Designing a minibinder against a VOC domain-containing protein

The target is a VOC domain-containing protein: MLHHISFGVSNIERAATFYDAALAPLGYIRVWEDLRPGEMDQAVGYGIAGGGDKLALKFCPEGQRPPGPGFHLALAAPSKQGVVDFYEEAIEHGGTGNGSPGLRPHYGPHYFAAFVIDPDGHHIEAVFNSPD

The starting binder is: ARTYYLYDIELEPDGYYDLVVEDDDGNLYNVDVDAGTGEQVSVEKNYTGDVDKSGYAEVELDIDELQ

Here is the predicted structure of the unmutated complex.
């Protein structure tokens, strides 16, 4: 059973601000948090309400090198507009575009996705893969 | 559930994640999970070691339940 994936971040308040904004269009919220300014062992988790967390941010003040460019976490979006909003919110909050919203036909006729890089260098994708 | 180093993840068109993970003993595994439910559907030990370990994420998995 896969429970969740954790990203190491060097500034957890900045990272939480980014993910609050970028993940909201996908229906993700903070489902738990352990934030104590100035202390180690801080973390925050995101997921669907009542469903548990899918992504956690883990405070790593000395830095964690993100996985390489072939790695990216794909998150389900509820609509094409959710994918677009994810991309726009991410860039507005310090992320970098890594593939604008659009179809990816090699994954199927309905695979609509966008790709961003978060402020710590983690690669994230939002994907809507349903007929309309 | 145990924490593993996660070096790679790929979302397949059929809705499965393919993960490359490492345990505390340095053993590498290829793990397939259903992306919608999170249920592990297969695990194989990776003997090639052909994975870039210069960066990582972490993952919480129960892989002992399938073998």
């Amino acid at each position: 059973m896969l429970h969740h994936i954790s990203f190491g971040v060097s500034n957890i308040e900045r990272a939480a601000t980014f993910y609050d904004a970028a993940l909201a269009p996908l229906g993700y919220i903070r489902v738990w948090e352990d934030l104590r300014p100035g202390e180690m062992d801080q973390a925050v988790g995101y997921g669907i309400a009542g469903g548990g967390d899918k992504l956690a941010l883990k405070f790593c003040p000395e830095g964690q090198r993100p996985p390489g460019p072939g790695f990216h976490l794909a998150l389900a979006a509820p609509s094409k507009q959710g994918v677009v909003d994810f991309y726009e919110e991410a860039i507005e909050h310090g992320g970098t575009g890594n593939g604008s919203p659009g179809l990816r036909p090699h994954y199927g006729p309905h695979y609509f996705a966008a790709f961003v890089i978060d402020p710590d260098g983690h690669h994230i994708e939002a994907v809507f893969n349903s007929p309309d | 559930a145990r924490t593993y180093y996660l070096y790679d993840i790929e979302l397949e068109p059929d809705g499965y994640y393919d993960l490359v993970v490492e345990d505390d003993d340095g053993n590498l595994y290829n793990v397939d999970v259903d992306a919608g439910t999170g249920e592990q559907v297969s695990v194989e030990k990776n003997y090639t070691g052909d994975v870039d370990k210069s960066g990582y994420a972490e993952v919480e998995l129960d892989i002992d339940e399938l073998q």

All structures and binding effects described here are computed, and none has been measured.

With the starting binder as the template, what happens when the loop edits G55A and Y56H are made together?

Prediction: The mutant is predicted to bind worse. In the template, Y56 rests against target Q64 and forms backbone hydrogen bonds with target Q64 and R65, while G55 skims the same loop. The mutant cannot be placed reliably on the target. Histidine may cover Q64 less well, or alanine may strain the binder's loop.

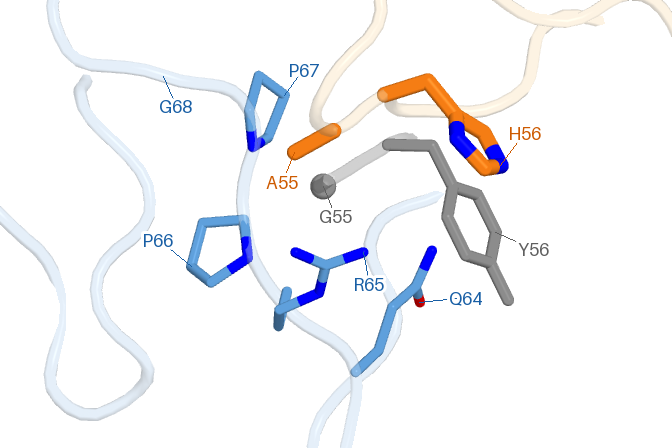
Binder edits G55A and Y56H beside target Q64 to G68, with old side chains in gray, new ones in orange and target residues in blue. The close-ups each come from a single predicted structure, whose polar contacts are dashed; the discussion ignores those that don't recur across predictions.

How does Y17V, in the binder's second strand, compare with the template?

Prediction: This edit is predicted to be deleterious. The tyrosine hydrogen-bonds to the backbone of target A74, and with valine no dependable complex emerges. Valine is short and has no hydroxyl, so losing that bond is a likely cause.

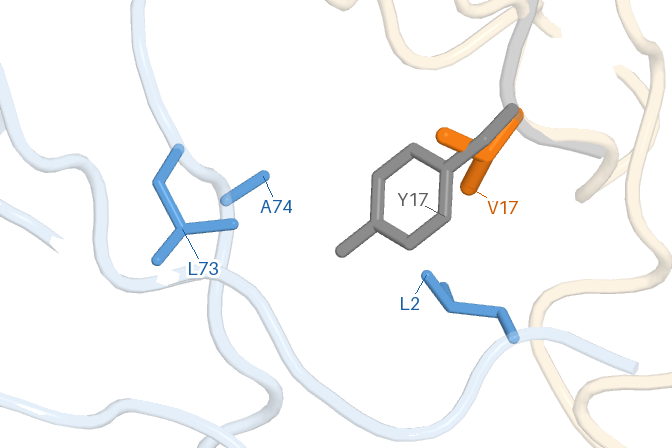
Binder edit Y17V, laid onto the template's pose, near target L2, L73 and A74.

What about E39W in a binder loop, together with L61M in the fifth strand?

Prediction: The pair is predicted to be neutral, and the template is kept. Binder W39 lies against target M1 as the glutamate did, and M61 takes over the leucine's contact with target L2. Binder S54 gains a hydrogen bond to target R65, to no evident benefit. Methionine, flexible and nonpolar, seems a fair substitute for leucine here.

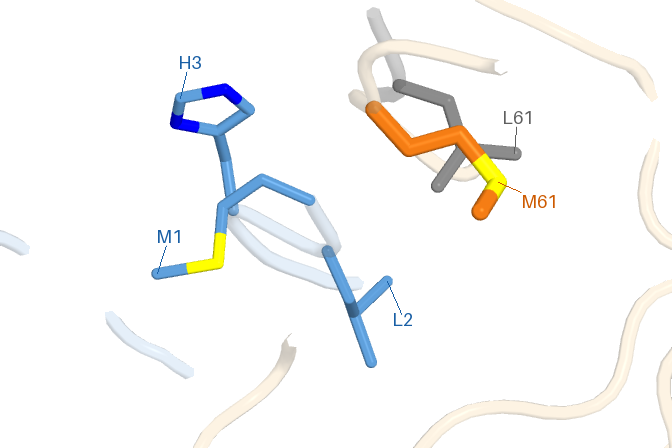
Binder edit L61M beside target M1, L2 and H3.

The binder's fifth strand carries two glutamates. What do E58I and E60K do?

Prediction: The modelled interface deteriorates. Binder E58 pairs its backbone with target S6 and forms a salt bridge with target K58, while binder E60 pairs with and leans on target H3 and H4. The mutant's placement is uncertain. Isoleucine cannot keep the salt bridge, and lysine may suit the histidines less than an acid does, but the two effects are not separated.

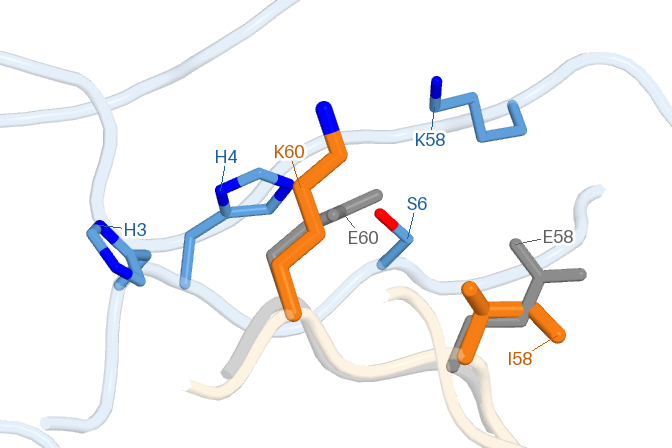
Binder edits E58I and E60K with target H3, H4, S6 and K58.

Moving to the binder's first strand, how do Y7L and D8M fare?

Prediction: Together they are predicted to be deleterious. Binder Y7 only grazes target P67 and F71, and D8 is similarly marginal at target G70 and F71. Such light contacts do not explain why the mutant lacks a well-defined binding mode.

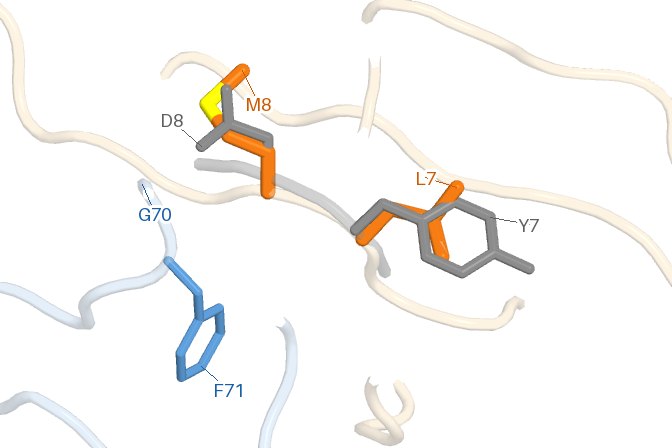
Binder edits Y7L and D8M near target G70 and F71.

And if D8M is combined with G55Y?

Prediction: This mutant is also predicted to bind worse, and its position on the target is unresolved. Binder G55 sits just against target R65, P66 and P67, where an aromatic ring may not fit. The methionine could contribute as well.

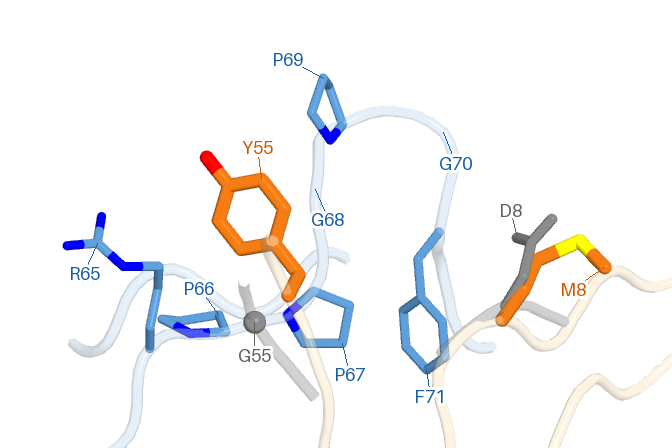
Binder edits D8M and G55Y, laid onto the template's pose, along target R65 to F71.

What does I9R, in the first strand, do on its own?

Prediction: The modelled interface deteriorates. Binder I9 nestles against target F71 and L73, whereas the arginine mutant finds no convincing fit. A charged group on this nonpolar patch would probably give up its water without finding a partner in return.

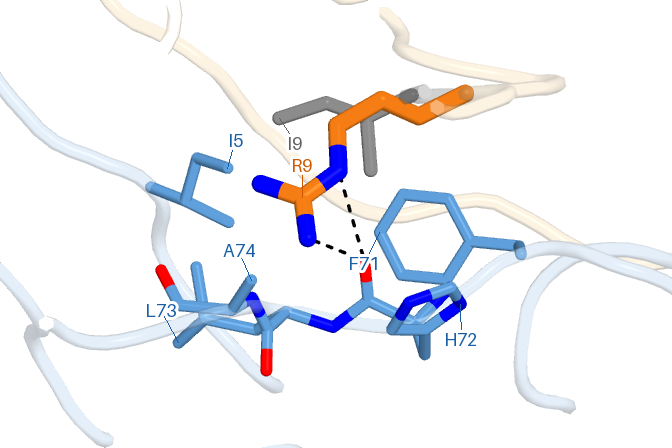
Binder edit I9R among target I5, F71, H72, L73 and A74.

How does the binder respond to L6F in the first strand with V59T in the fifth?

Prediction: It is predicted to bind worse. Both original side chains contact target I5, and binder L6 also meets target F71. The mutant's contacts cannot be assigned with confidence. Phenylalanine may crowd this cluster, and threonine, though shaped like valine, brings a hydroxyl into oily surroundings.

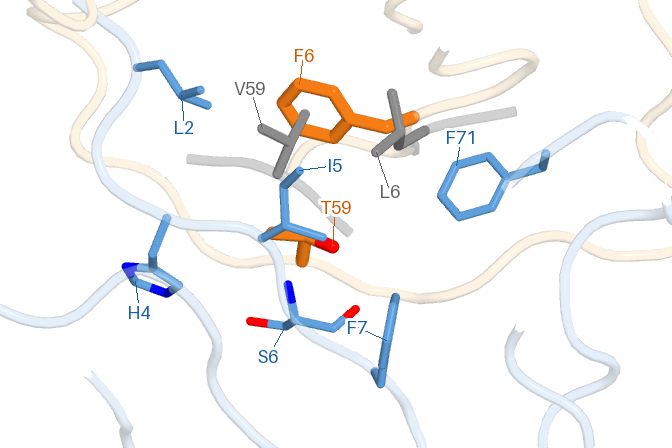
Binder edits L6F and V59T, laid onto the template's pose, around target I5, F7 and F71.

What follows from the single first-strand edit D8G?

Prediction: The mutant is predicted to bind far better and becomes the template. The contacts do not account for the gain: binder G8 still brushes target F71, the light touch on target G70 is gone, and binder A1 loses its contact with target H3. Perhaps glycine removes an awkward charge near the target's loop, or lets the strand bend more comfortably.

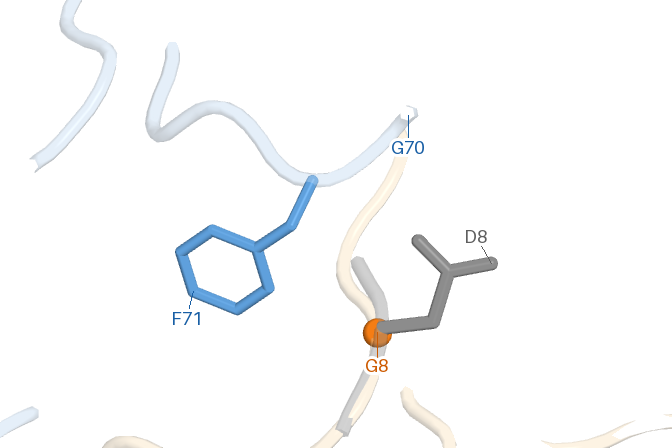
Binder edit D8G next to target G70 and F71.

With G8 in place, what is the effect of Q40F in a loop and L61W in the fifth strand?

Prediction: The modelled interface deteriorates sharply. Binder Q40 hardly reaches target M1, but L61 sits directly against target L2. No trustworthy arrangement is found for the mutant. Since methionine appeared acceptable at 61, tryptophan may simply be too large, though Q40F could share the blame.

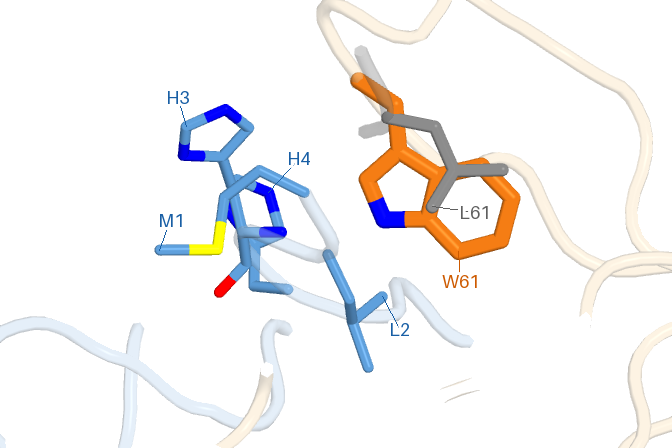
Binder edit L61W, laid onto the template's pose, beside target M1 to H4.

Staying in the fifth strand, how does A57H fare?

Prediction: It is predicted to be strongly deleterious. The methyl group of binder A57 tucks against target F7, and with histidine the complex is no longer well defined. The space probably takes only a small side chain.

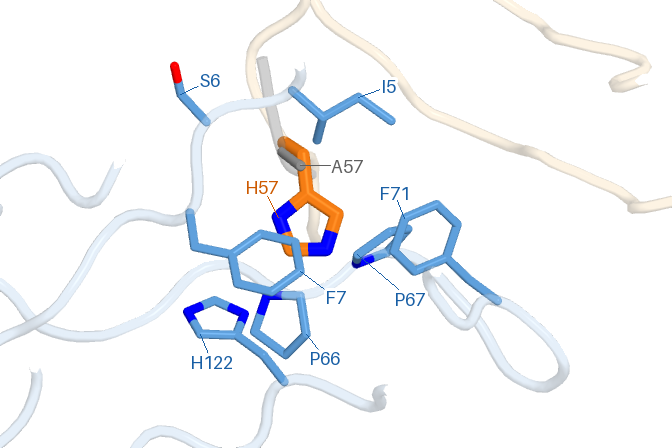
Binder edit A57H near target F7, P66, P67, F71 and H122.

What happens with E10N in the first strand and G36E in a loop?

Prediction: The modelled interface improves, and both edits enter the template. Binder E10 had no lasting contact, while N10 lightly meets target G70. Binder position 36 only grazes target K54, before and after. Elsewhere, binder A1 regains target H3 and Y17 now reaches target L2. A small adjustment in how the binder sits may be responsible, but neither edit can be credited alone.

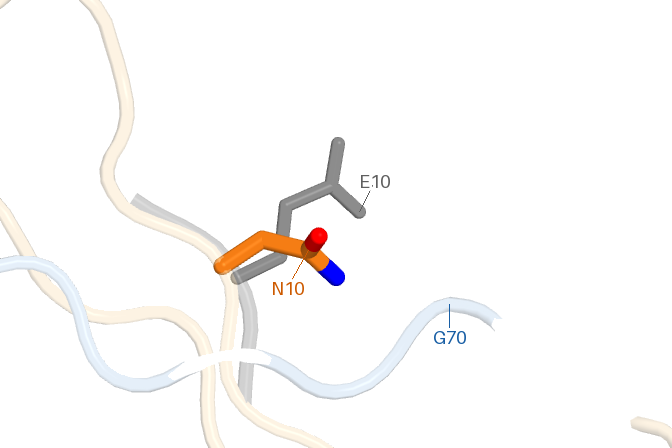
Binder edit E10N beside target G70.

How does this template take Y17W in the second strand plus E60S in the fifth?

Prediction: The mutant is predicted to bind far worse and has no reliable placement. Binder Y17 was touching target L2 and hydrogen-bonding to the backbone of target A74, a geometry tryptophan is unlikely to copy. Serine could in principle keep the backbone bonds of E60 to target H3 and H4, but offers less side chain to lay against H4. Either loss could matter.

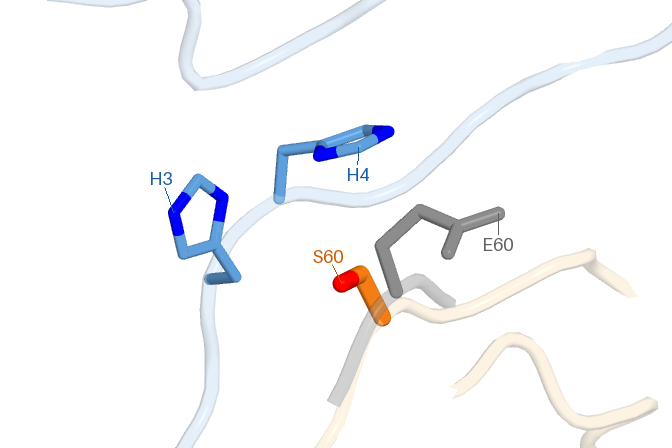
Binder edit E60S with target H3 and H4.

What does the loop edit G55S do by itself?

Prediction: It is predicted to be highly deleterious, leaving the binding mode uncertain. Binder G55 makes only glancing contact with target R65, P66 and P67, yet every mutant replacing it has fared worse, and this one isolates the position. The loop probably needs a backbone shape, or a close approach to the target, that only glycine allows.

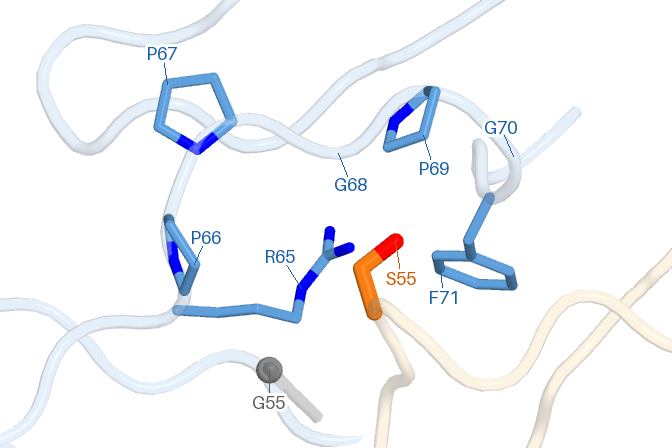
Binder edit G55S along target R65 to F71.

What comes of exchanging two strand leucines, through L6R and L61Q?

Prediction: The modelled interface deteriorates severely. Binder L6 covers target I5 and F71, and L61 covers target L2, while the mutant cannot be positioned with any certainty. Both edits put polar groups against nonpolar partners, which probably explains the loss, although their shares are unknown.

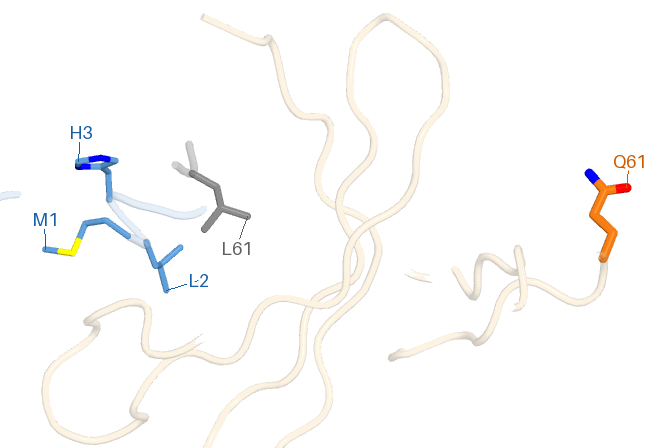
Binder edit L61Q, laid onto the template's pose, beside target M1, L2 and H3.

How do the loop edits E36Q and Y56F compare with the template?

Prediction: The mutant is predicted to bind far worse. Binder F56 still lies against target Q64 and keeps its backbone pairing with target R65, but the hydrogen bonds to Q64 disappear. Binder Q36 loses the faint contact with target K54, and a new contact between binder E60 and target H3 does not compensate. The missing tyrosine hydroxyl is a plausible cause, but E36Q cannot be excluded.

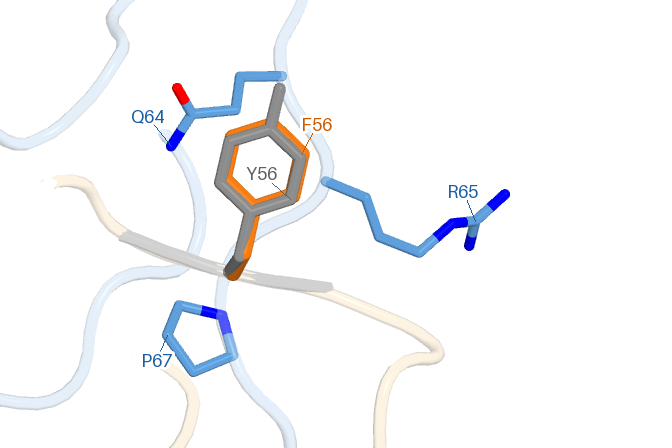
Binder edit Y56F with target Q64, R65 and P67.

What is the result of D32E in the third strand together with the loop edit E36A?

Prediction: The pair is predicted to be beneficial and is carried forward. Binder position 32 makes no persistent contact with either acid, and A36 stays at the fringe of target K54, which suggests that a negative charge is not needed at 36. The gains appear elsewhere: binder N10 hydrogen-bonds to target H72, and Y17 adds a contact with target L73. Any effect seems indirect and cannot be assigned to one edit.

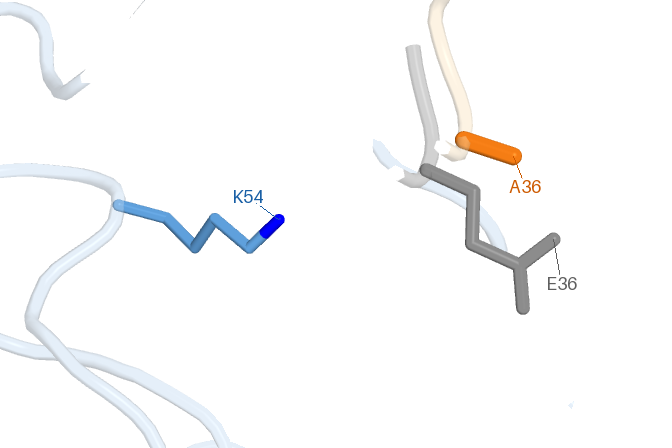
Binder edit E36A near target K54.

This mutant is the best design overall and is predicted to bind far better than the start. Relative to the starting binder, it carries D8G, E10N, D32E and G36A: ARTYYLYGINLEPDGYYDLVVEDDDGNLYNVEVDAATGEQVSVEKNYTGDVDKSGYAEVELDIDELQ

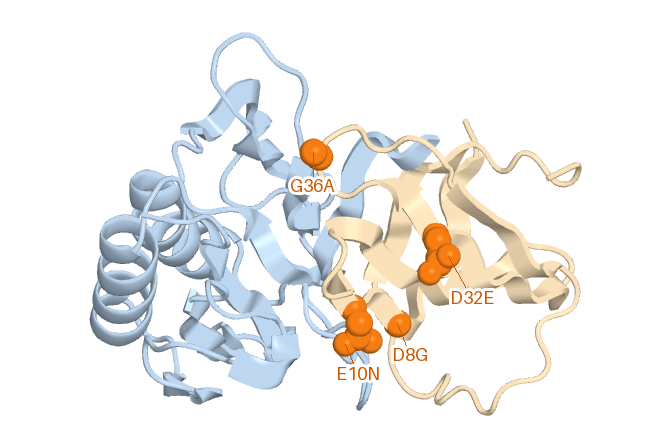
The whole final complex, with the target in pale blue, the binder in pale orange and side chains that differ from the start as orange spheres.

The predictions favor a binder that pairs a strand with the target's first residues, through backbone bonds from binder E58, E60 and D62 to target S6, H4, H3 and M1, supported by binder G38 at target L2. They favor keeping the glutamates at 58, opposite target K58, and at 60, against target H4. The target's nonpolar surface of L2, I5, F71 and L73 is best matched by medium-sized hydrophobic side chains at binder positions 6, 9, 59 and 61, with a small alanine at 57 against target F7.

Around that core, the favored binder has tyrosine at 17 to reach the backbone of target A74, tyrosine at 56 to engage target Q64, and glycine at 8 and 55. Its asparagine at 10 hydrogen-bonds to target G70 and H72. The changes to avoid, on these predictions, are charged, polar or oversized side chains on the nonpolar surface, any side chain at binder position 55, and replacement of either of those tyrosines, even by another aromatic residue.